# Shaping an antibody to the surface of a Rho-GAP domain-containing protein

How can one antibody grip charged helices, small nonpolar patches and a terminal loop at once? This site, on a Rho-GAP domain-containing protein from Betaproteobacteria, presents them all, and burying a polar group costs energy unless a partner replaces the water it loses.

Target: MSTAGLFSRTGVRYEVALDVLGAIIAHHSEQIAIERDKPQPDENAIKVAELAKSSLRDLREALEPDDEDGIESVIQRFGQQARDLYASN

Starting antibody Fv: VH: EVQLVQSGAEVKKPGESLKISCQSSGYSSTKYYLGWVRQMPGKGLEWMGIIDLDESKTRYSPSFQGQVTISADKSISTAYLQWSSLKASDTAMYYCVRYERKSGYQWIDYWGQGTLVTVSS VL: AIQLTQSPSSLSASVGDRVTITCRASQGIRIILAWYQQKPGKAPKLLIYDADSLESGVPSRFSGSGSGTDFTLTISSLQPEDFATYYCQQVLKIPLTFGGGTKVEIK

The predicted pose of the binder on its target:
Amino acid sequence: MSTAGLFSRTGVRYEVALDVLGAIIAHHSEQIAIERDKPQPDENAIKVAELAKSSLRDLREALEPDDEDGIESVIQRFGQQARDLYASN
Amino acid sequence: EVQLVQSGAEVKKPGESLKISCQSSGYSSTKYYLGWVRQMPGKGLEWMGIIDLDESKTRYSPSFQGQVTISADKSISTAYLQWSSLKASDTAMYYCVRYERKSGYQWIDYWGQGTLVTVSS
Amino acid sequence: AIQLTQSPSSLSASVGDRVTITCRASQGIRIILAWYQQKPGKAPKLLIYDADSLESGVPSRFSGSGSGTDFTLTISSLQPEDFATYYCQQVLKIPLTFGGGTKVEIK
């Protein structure tokens, strides 16, 4: 039981949407760490990844449990990207 | 400013009952939950459970399910932690915690001062 | 339940040192992790949520990083007031487990 769906009977798709965004945010965090560990880090690549994380966190903050259209839009827009991240491992 | 004020320290004997309280005060524009965390002397933090005061719905850690009762009185913004029969192993500090939603998840951002419960024969 | 393993269990360091504490989850938790500081005789205090988001009022020498199963709390320049025990907590799935703690002692 996730805290995202805590005490809610219809939280499954909401939890999926949050998890999809979390997976992509986590990927950017990993890429930033890899880049920072290089002898000469590409600071522009780090900045782009940080902006991507910030944008995804804004989406996650704005998404409400009862926003069915927003929830499905997030899954549609980002679901394949999250799936591809898992497959490429 | 949000404050969690807990009832005072307790000295009890095994087999006795006990109910400790935690009152949340201060303005909040968002829904929040209360909960309890145990810390045995010299040990780490243990999550006990969380309660929705509005509907008095509770979720327990499996380690504490059936061992304690978490309840609430919404009218005074108060949560309770309750034992029907204390054991010496219940000797610990008990922290009240308050959860607020941030980016879809529930984070503890306020802790009470703690209630020390000592159970000795 | 998701287990969190902190290491080291304790450490000693000098004022000004860079200190790194780790937390490893038994399964992936994305970035849904918090860090707390507990000074002796006091209640814990939230430092970091969402793996790397600094709580308001927390000094900038504290930072968090990591994702998935491996997370790090860093104190860039240890101060005397940072003597405390540090805990991680995952808030993704009930039960909302804590790590075992890391005690930081100042030399």
């Amino acid at each position: 039981m996730s805290t995202a769906g805590l005490f809610s009977r219809t939280g499954v798709r909401y939890e999926v949407a949050l998890d999809v965004l979390g997976a992509i945010i986590a990927h950017h965090s990993e890429q930033i760490a890899i880049e920072r560990d290089k002898p000469q880090p590409d600071e522009n690549a780090i900045k782009v990844a940080e902006l991507a994380k910030s944008s995804l966190r804004d989406l996650r903050e704005a998404l409400e449990p009862d926003d069915e259209d927003g929830i499905e839009s997030v899954i549609q827009r980002f679901g394949q990207q999250a799936r591809d991240l898992y497959a490429s491992n | 400013e949000v404050q969690l004020v807990q009832s005072g320290a307790e000295v009890k004997k095994p087999g006795e009952s006990l109910k400790i309280s935690c009152q949340s005060s201060g303005y909040s524009s968002t829904k929040y939950y209360l909960g309890w965390v145990r810390q045995m002397p010299g040990k780490g933090l243990e999550w006990m459970g969380i309660i929705d005061l509005d509907e008095s719905k509770t979720r327990y850690s499996p380690s504490f399910q059936g061992q304690v009762t978490i309840s609430a009185d919404k009218s005074i913004s108060t949560a309770y932690l309750q034992w029907s029969s204390l054991k010496a192993s219940d000797t610990a500090m008990y922290y009240c915690v308050r959860y607020e939603r941030k980016s879809g998840y529930q984070w503890i951002d306020y802790w009470g001062q703690g209630t020390l419960v000592t159970v000795s024969s | 339940a998701i287990q969190l393993t902190q290491s080291p269990s304790s450490l000693s360091a000098s004022v000004g040192d860079r200190v790194t504490i780790t937390c490893r989850a038994s399964q992936g938790i994305r970035i849904i992790l918090a860090w707390y500081q507990q000074k002796p005789g006091k209640a814990p205090k939230l430092l970091i949520y969402d793996a790397d988001s600094l709580e308001s009022g927390v000094p900038s020498r504290f930072s968090g990083s990591g994702s998935g199963t491996d997370f790090t709390l860093t104190i860039s320049s240890l101060q005397p007031e940072d003597f405390a025990t540090y805990y991680c907590q995952q808030v993704l799935k009930i039960p909302l487990t804590f790590g075992g703690g890391t005690k930081v002692e100042i030399k």

All structures and binding changes here come from computation, not measurement. Antibody residues carry HC (heavy chain) or LC (light chain) and are numbered sequentially along each chain; unprefixed residues are the target's. Each candidate is built from and compared with the best design so far, initially the starting antibody.

## HC S103R + HC Y105E + LC R30M

How do these swaps change binding? Prediction: they erode it severely.

Originally, HC Ser103 in CDR-H3 hydrogen-bonds to Arg60 and Glu61, HC Tyr105 rests against Ala4 and Leu18, and LC Arg30 forms a salt bridge with Asp19. The candidate has no reliable pose, so its contacts cannot be read.

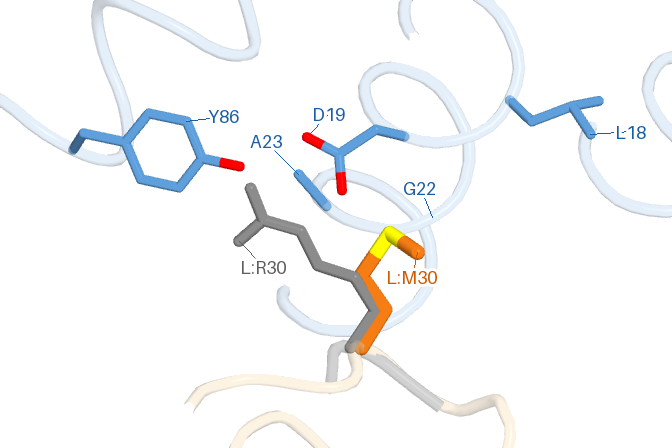
LC R30M, laid onto the earlier pose near Asp19, Gly22, Ala23 and Tyr86, with the old side chain gray, the new one orange and target residues blue. Throughout, dashed lines are the polar contacts of just the one model drawn; the description keeps to bonds found in a majority of the models.

## HC S103Y

True or false: this candidate binds less tightly than the best design so far. Prediction: true, far less tightly.

This swap alone leaves the pose uncertain. Serine nestles against Arg60 and Glu61, where an aromatic ring probably lacks room.

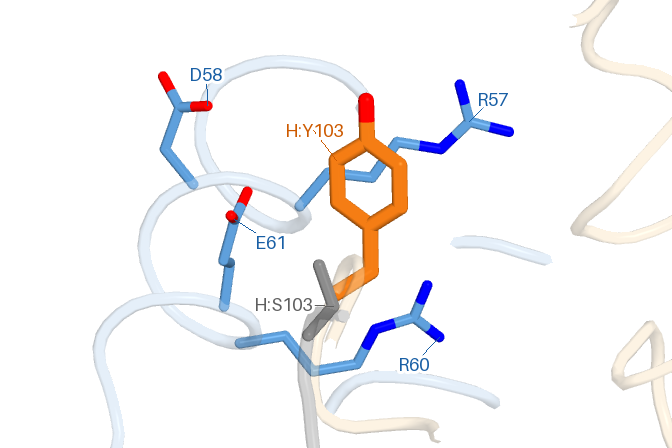
HC S103Y near Arg57, Arg60 and Glu61.

## LC I31Y + LC L96S

Can this pair be considered beneficial for engaging the target? Prediction: no, it is highly detrimental.

LC Tyr31 meets Gly22 instead of Ile25 and Ala26, while LC Ser96 gives up leucine's contact with Thr3. The pose shifts, loosening LC Arg30 from Gly22 and Ala23. Either swap could be responsible.

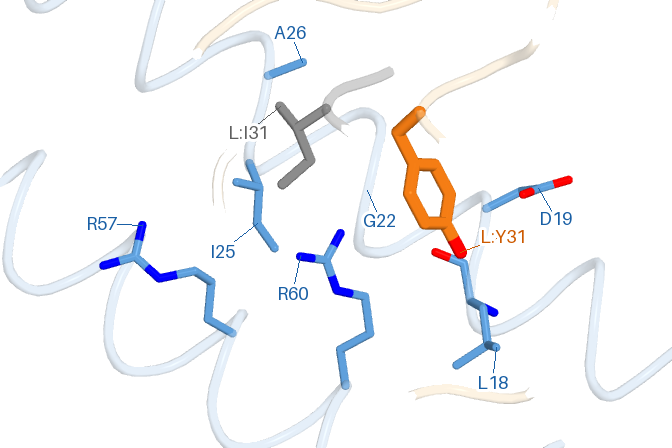
LC I31Y near Gly22, Ile25 and Ala26.

## LC S53I

What does this swap do to binding? Prediction: it boosts it.

In CDR-L2, serine only grazes Arg57, whereas isoleucine lies against it. Arginine's charged tip sits on a hydrocarbon stem, which plausibly welcomes a nonpolar neighbor. The swap is carried forward.

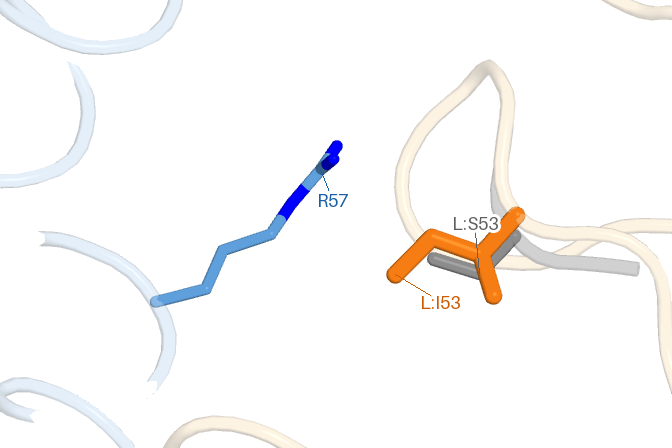
LC S53I beside Arg57.

## HC S103R + HC Y105D + LC L96I

True or false: these swaps weaken binding. Prediction: true, and greatly.

No dependable pose emerges. HC Ser103 had bonded to Arg60 and Glu61, HC Tyr105 had covered Ala4, Leu18 and Arg60, and LC Leu96 had touched Thr3. Crowding and a buried charge are possible causes.

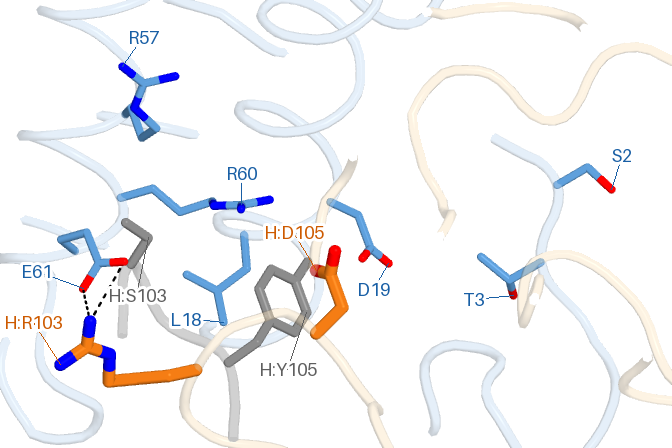
HC Y105D + HC S103R near Leu18, Arg60 and Glu61.

## LC I32T + LC L92K

Is this pair good for engagement? Prediction: yes, it is beneficial.

LC Lys92 in CDR-L3 adds a salt bridge with Asp19, and its backbone pairs with Ser2 instead of Thr3. LC Thr32 loses only a faint touch on Arg60. The new charge pair is a plausible but unisolated cause, and both swaps are kept.

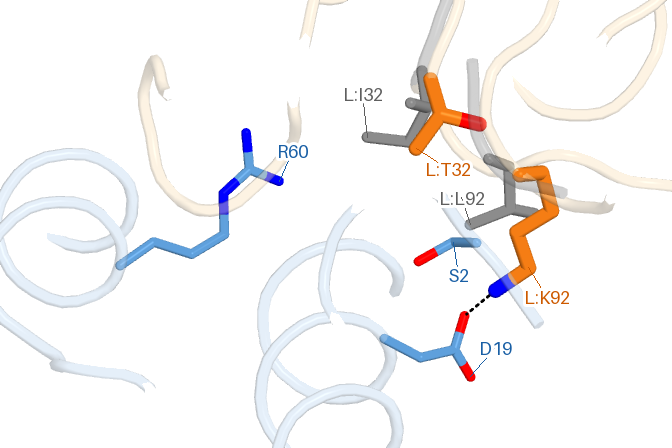
LC L92K + LC I32T with Ser2, Asp19 and Arg60.

## HC W107Y

How does binding respond to this swap? Prediction: it erodes.

Neither ring touches the target steadily, yet HC Ser103 loses a hydrogen bond to Arg60 and contacts around Ser2 rearrange. Tryptophan may support CDR-H3 from within the antibody.

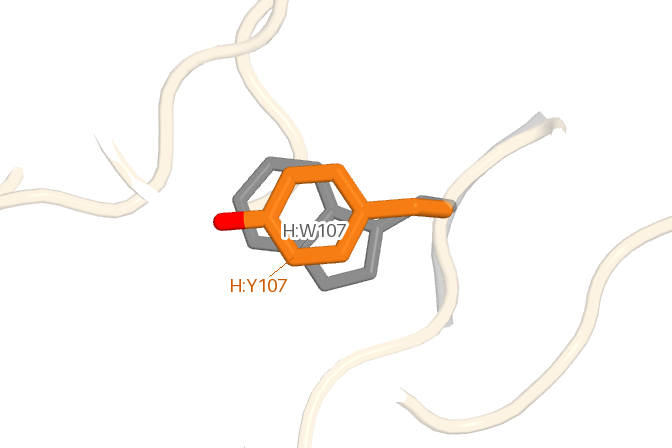
HC W107Y, with no target residue close enough to draw.

## HC K102R + HC Y105E + LC I31L

True or false: this candidate holds the target less tightly. Prediction: true, by a wide margin.

HC Glu105 gains a salt bridge with Arg60 and hydrogen bonds to Thr3 and Ala4, but abandons Leu18. HC Arg102 still only brushes Glu61, and LC Leu31 keeps Ile25 and Ala26. The new polar bonds may not repay the loss of tyrosine's broad face.

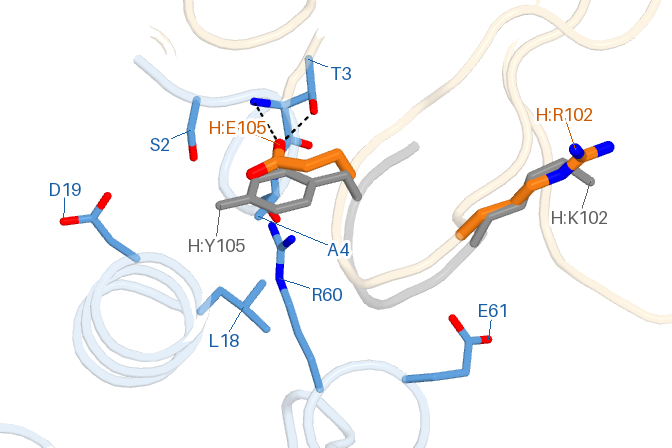
HC Y105E + HC K102R near Thr3, Ala4, Leu18, Arg60 and Glu61.

## HC R59G + HC Y99F + LC I31T

Can these swaps be regarded as helpful? Prediction: yes, they improve binding.

HC Gly59 surrenders arginine's hold on Leu6 and Phe7, LC Thr31 keeps Ala26 but releases Ile25, and HC position 99 still makes no steady contact. LC Ile94 gains Ser2 and Thr3, perhaps as the target's terminus resettles, but the contacts do not clearly explain the gain. All three swaps are carried forward.

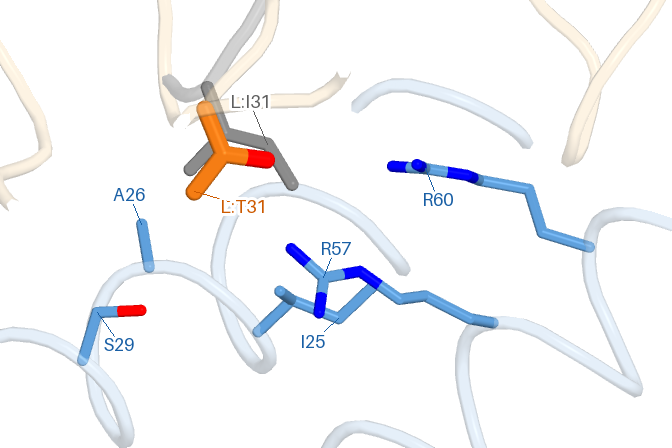
LC I31T near Ile25 and Ala26.

## LC R30Y + LC L96H

What happens to binding with this pair? Prediction: it weakens.

LC Tyr30 spreads over Asp19, Gly22, Ala23 and Ala26 but cannot keep arginine's salt bridge. LC His96 hydrogen-bonds to Thr3, while HC Ile50 and LC Ile94 lose that residue. Either loss could matter.

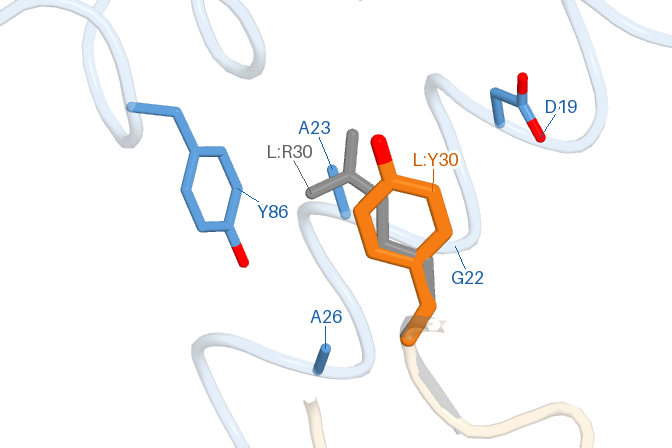
LC R30Y near Asp19, Gly22, Ala23 and Ala26.

## LC T31L + LC I94M + LC L96P

True or false: these swaps loosen binding. Prediction: false; binding is roughly equal.

LC Leu31 regains Ile25, LC Met94 keeps the backbone bond to Met1 but loses Leu6, and LC Pro96 withdraws from Thr3 as HC Trp47 meets it. These trades may cancel, and the swaps are not kept.

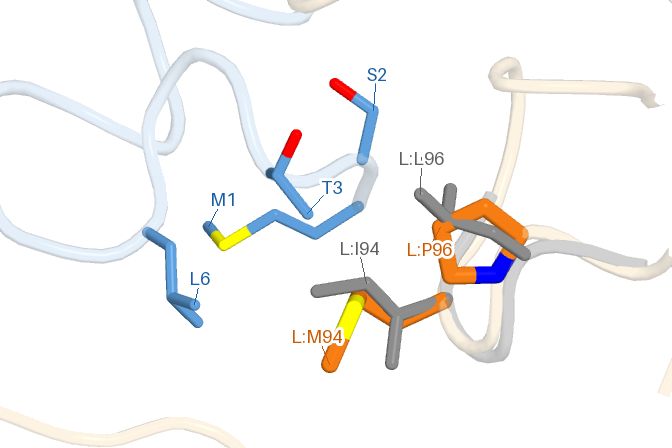
LC I94M + LC L96P near Met1, Ser2, Thr3 and Leu6.

## HC T58V + HC S103D

Does this pair benefit engagement? Prediction: no, it is detrimental.

HC Asp103 keeps a backbone bond to Arg60 but loses serine's other hydrogen bonds and brings negative charge close to Glu61. Repulsion is the likelier cause, since HC Val58, like threonine, hardly reaches Phe7.

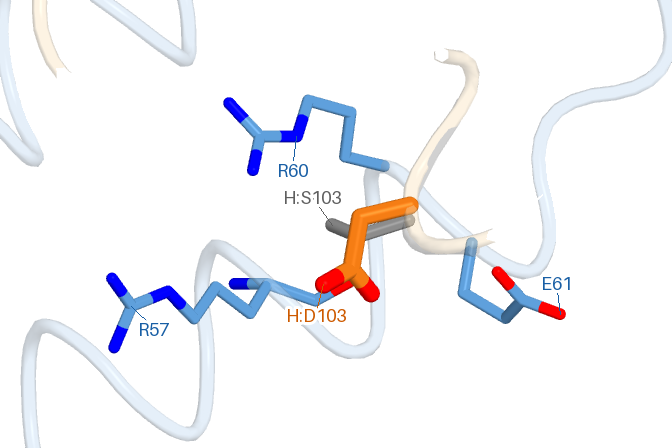
HC S103D near Arg57, Arg60 and Glu61.

## HC T58P

How does this swap alter binding? Prediction: it erodes it.

Threonine's faint touch on Phe7 disappears, and HC Asp52 and HC Lys57 also lose that ring, although HC Ile50 gains it. Proline restricts the backbone and may reshape CDR-H2.

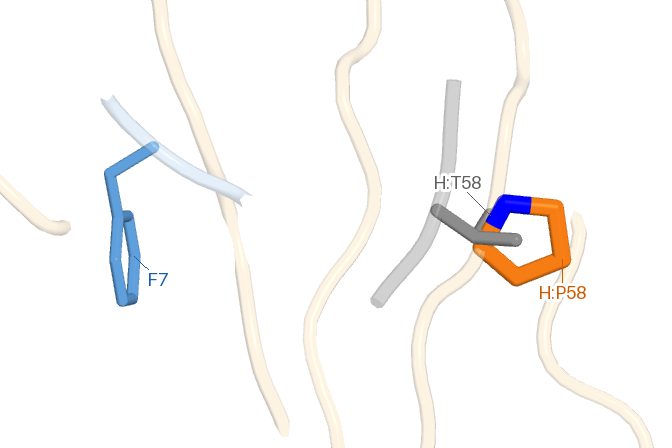
HC T58P near Phe7.

## LC D52E + LC I94L

True or false: this candidate binds more weakly. Prediction: false; it binds about equally.

LC Glu52 preserves the salt bridges with Lys53 and Arg57 and remains near the like-charged Glu50. LC Leu94 keeps Met1, Ser2 and Leu6 but loses Thr3. The chemistry changes little, and neither swap is adopted.

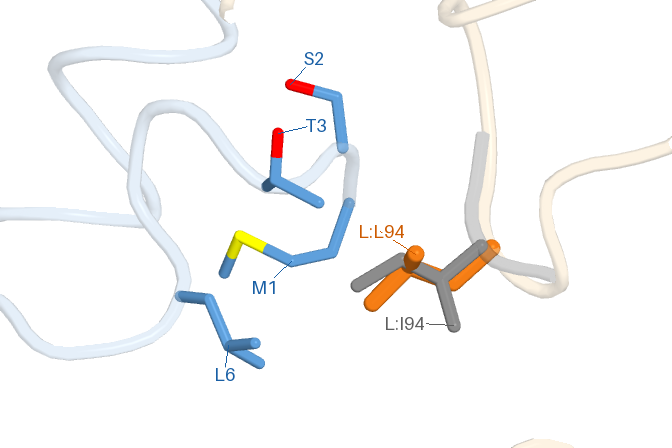
LC I94L near Met1, Ser2, Thr3 and Leu6.

## HC D52Q

Can this swap be counted as beneficial? Prediction: no, it is inconsequential.

Glutamine leans on Phe7 just as aspartate does, suggesting that this contact needs no charge. HC Asp52 stays.

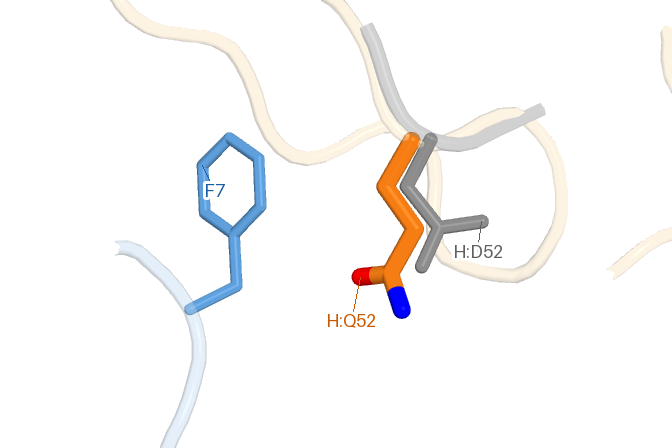
HC D52Q beside Phe7.

## HC R101K + HC Q106N

What effect do these swaps have on binding? Prediction: they reduce it.

HC Arg101 forms salt bridges with Glu61 and Glu64 and hydrogen bonds to Tyr14 and the target's backbone. Lysine holds none steadily, probably because it lacks arginine's broad fan of donors. HC Asn106 adds hydrogen bonds to Thr3 and Ala4, apparently too little to compensate.

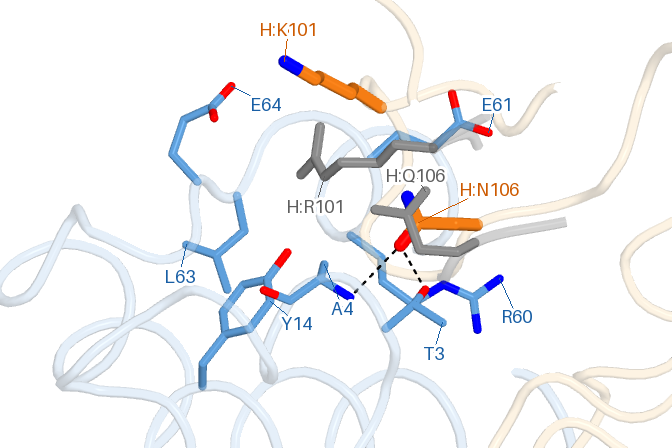
HC R101K + HC Q106N near Thr3, Tyr14, Glu61 and Glu64.

## HC Y105N + LC K93F + LC L96E

True or false: this trio lowers affinity. Prediction: true, sharply.

HC Asn105 loses tyrosine's contacts with Ser2, Leu18 and Arg60, LC Glu96 scarcely reaches Thr3, and LC Phe93 remains peripheral, like the lysine before it. Losing the ring probably hurts even when no charge replaces it.

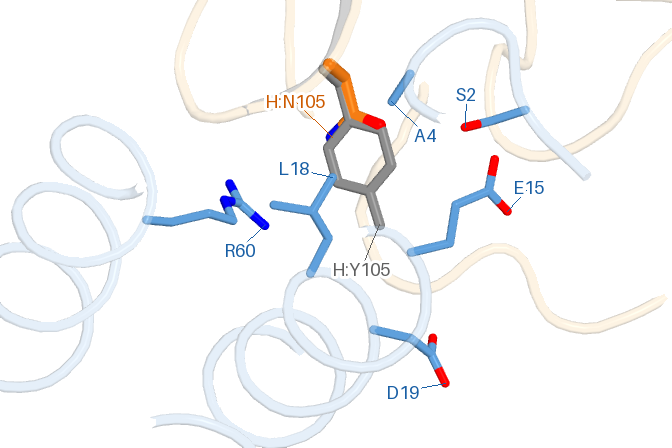
HC Y105N near Ser2, Leu18 and Arg60.

## HC G104M + HC Y105N + LC K93H

Are these swaps good for engaging the target? Prediction: no, they are strongly detrimental.

Where glycine only skimmed the surface, HC Met104 presses against Leu18, Arg60 and Glu61. HC Asn105 again makes no steady contact, and LC His93 merely grazes Met1. HC Arg101 loses Leu63 and Glu64, suggesting that the added bulk displaces the loop.

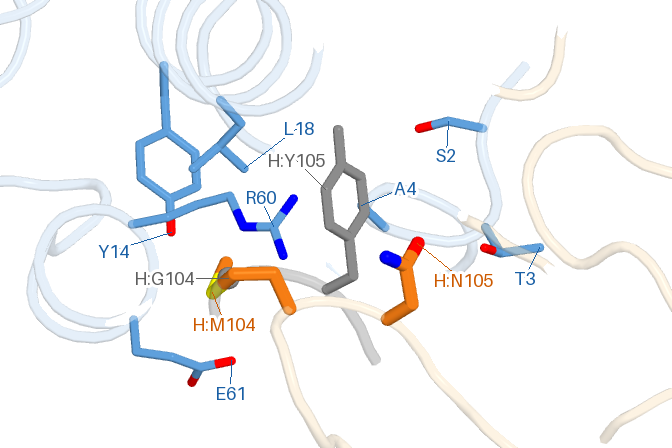
HC G104M + HC Y105N near Leu18, Arg60 and Glu61.

## The best design overall

The best design carries HC R59G + HC Y99F + LC I31T + LC I32T + LC S53I + LC L92K. It has a confidently modelled interface and is predicted to bind far better than the starting antibody.

Final sequence: VH: EVQLVQSGAEVKKPGESLKISCQSSGYSSTKYYLGWVRQMPGKGLEWMGIIDLDESKTGYSPSFQGQVTISADKSISTAYLQWSSLKASDTAMYYCVRFERKSGYQWIDYWGQGTLVTVSS VL: AIQLTQSPSSLSASVGDRVTITCRASQGIRTTLAWYQQKPGKAPKLLIYDADILESGVPSRFSGSGSGTDFTLTISSLQPEDFATYYCQQVKKIPLTFGGGTKVEIK

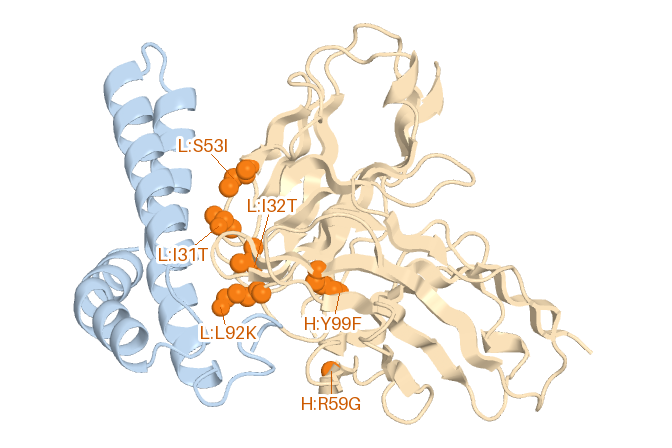
The final complex, with the target pale blue, the antibody pale orange and side chains that differ from the start as orange spheres.

## What this target wants

The predictions favor keeping the core of CDR-H3: arginine at HC 101 for Tyr14, Glu61 and Glu64, a small neutral serine at HC 103 beside Arg60 and Glu61, and tyrosine at HC 105 over Leu18. Every candidate replacing that tyrosine fares far worse, though always alongside other swaps.

Around this core, they favor positive side chains at LC 30 and LC 92 facing Asp19, acidic ones at LC 50 and LC 52 facing Lys53, Arg57 and Arg60, and a nonpolar one at LC 53 against Arg57. LC 31 accommodates threonine or an aliphatic residue near Ala26, and LC 94 accepts several nonpolar side chains while its backbone holds Met1. HC Tyr33 and CDR-H2 cradle Phe7.

The predictions discourage bulk or charge at HC 103, proline at HC 58 and replacing HC Trp107 with tyrosine. Less certainly, they also argue against bulk at HC 104 and polar residues at LC 96. Extra hydrogen bonds are not expected to help when they displace well-fitted packing or an established charge network.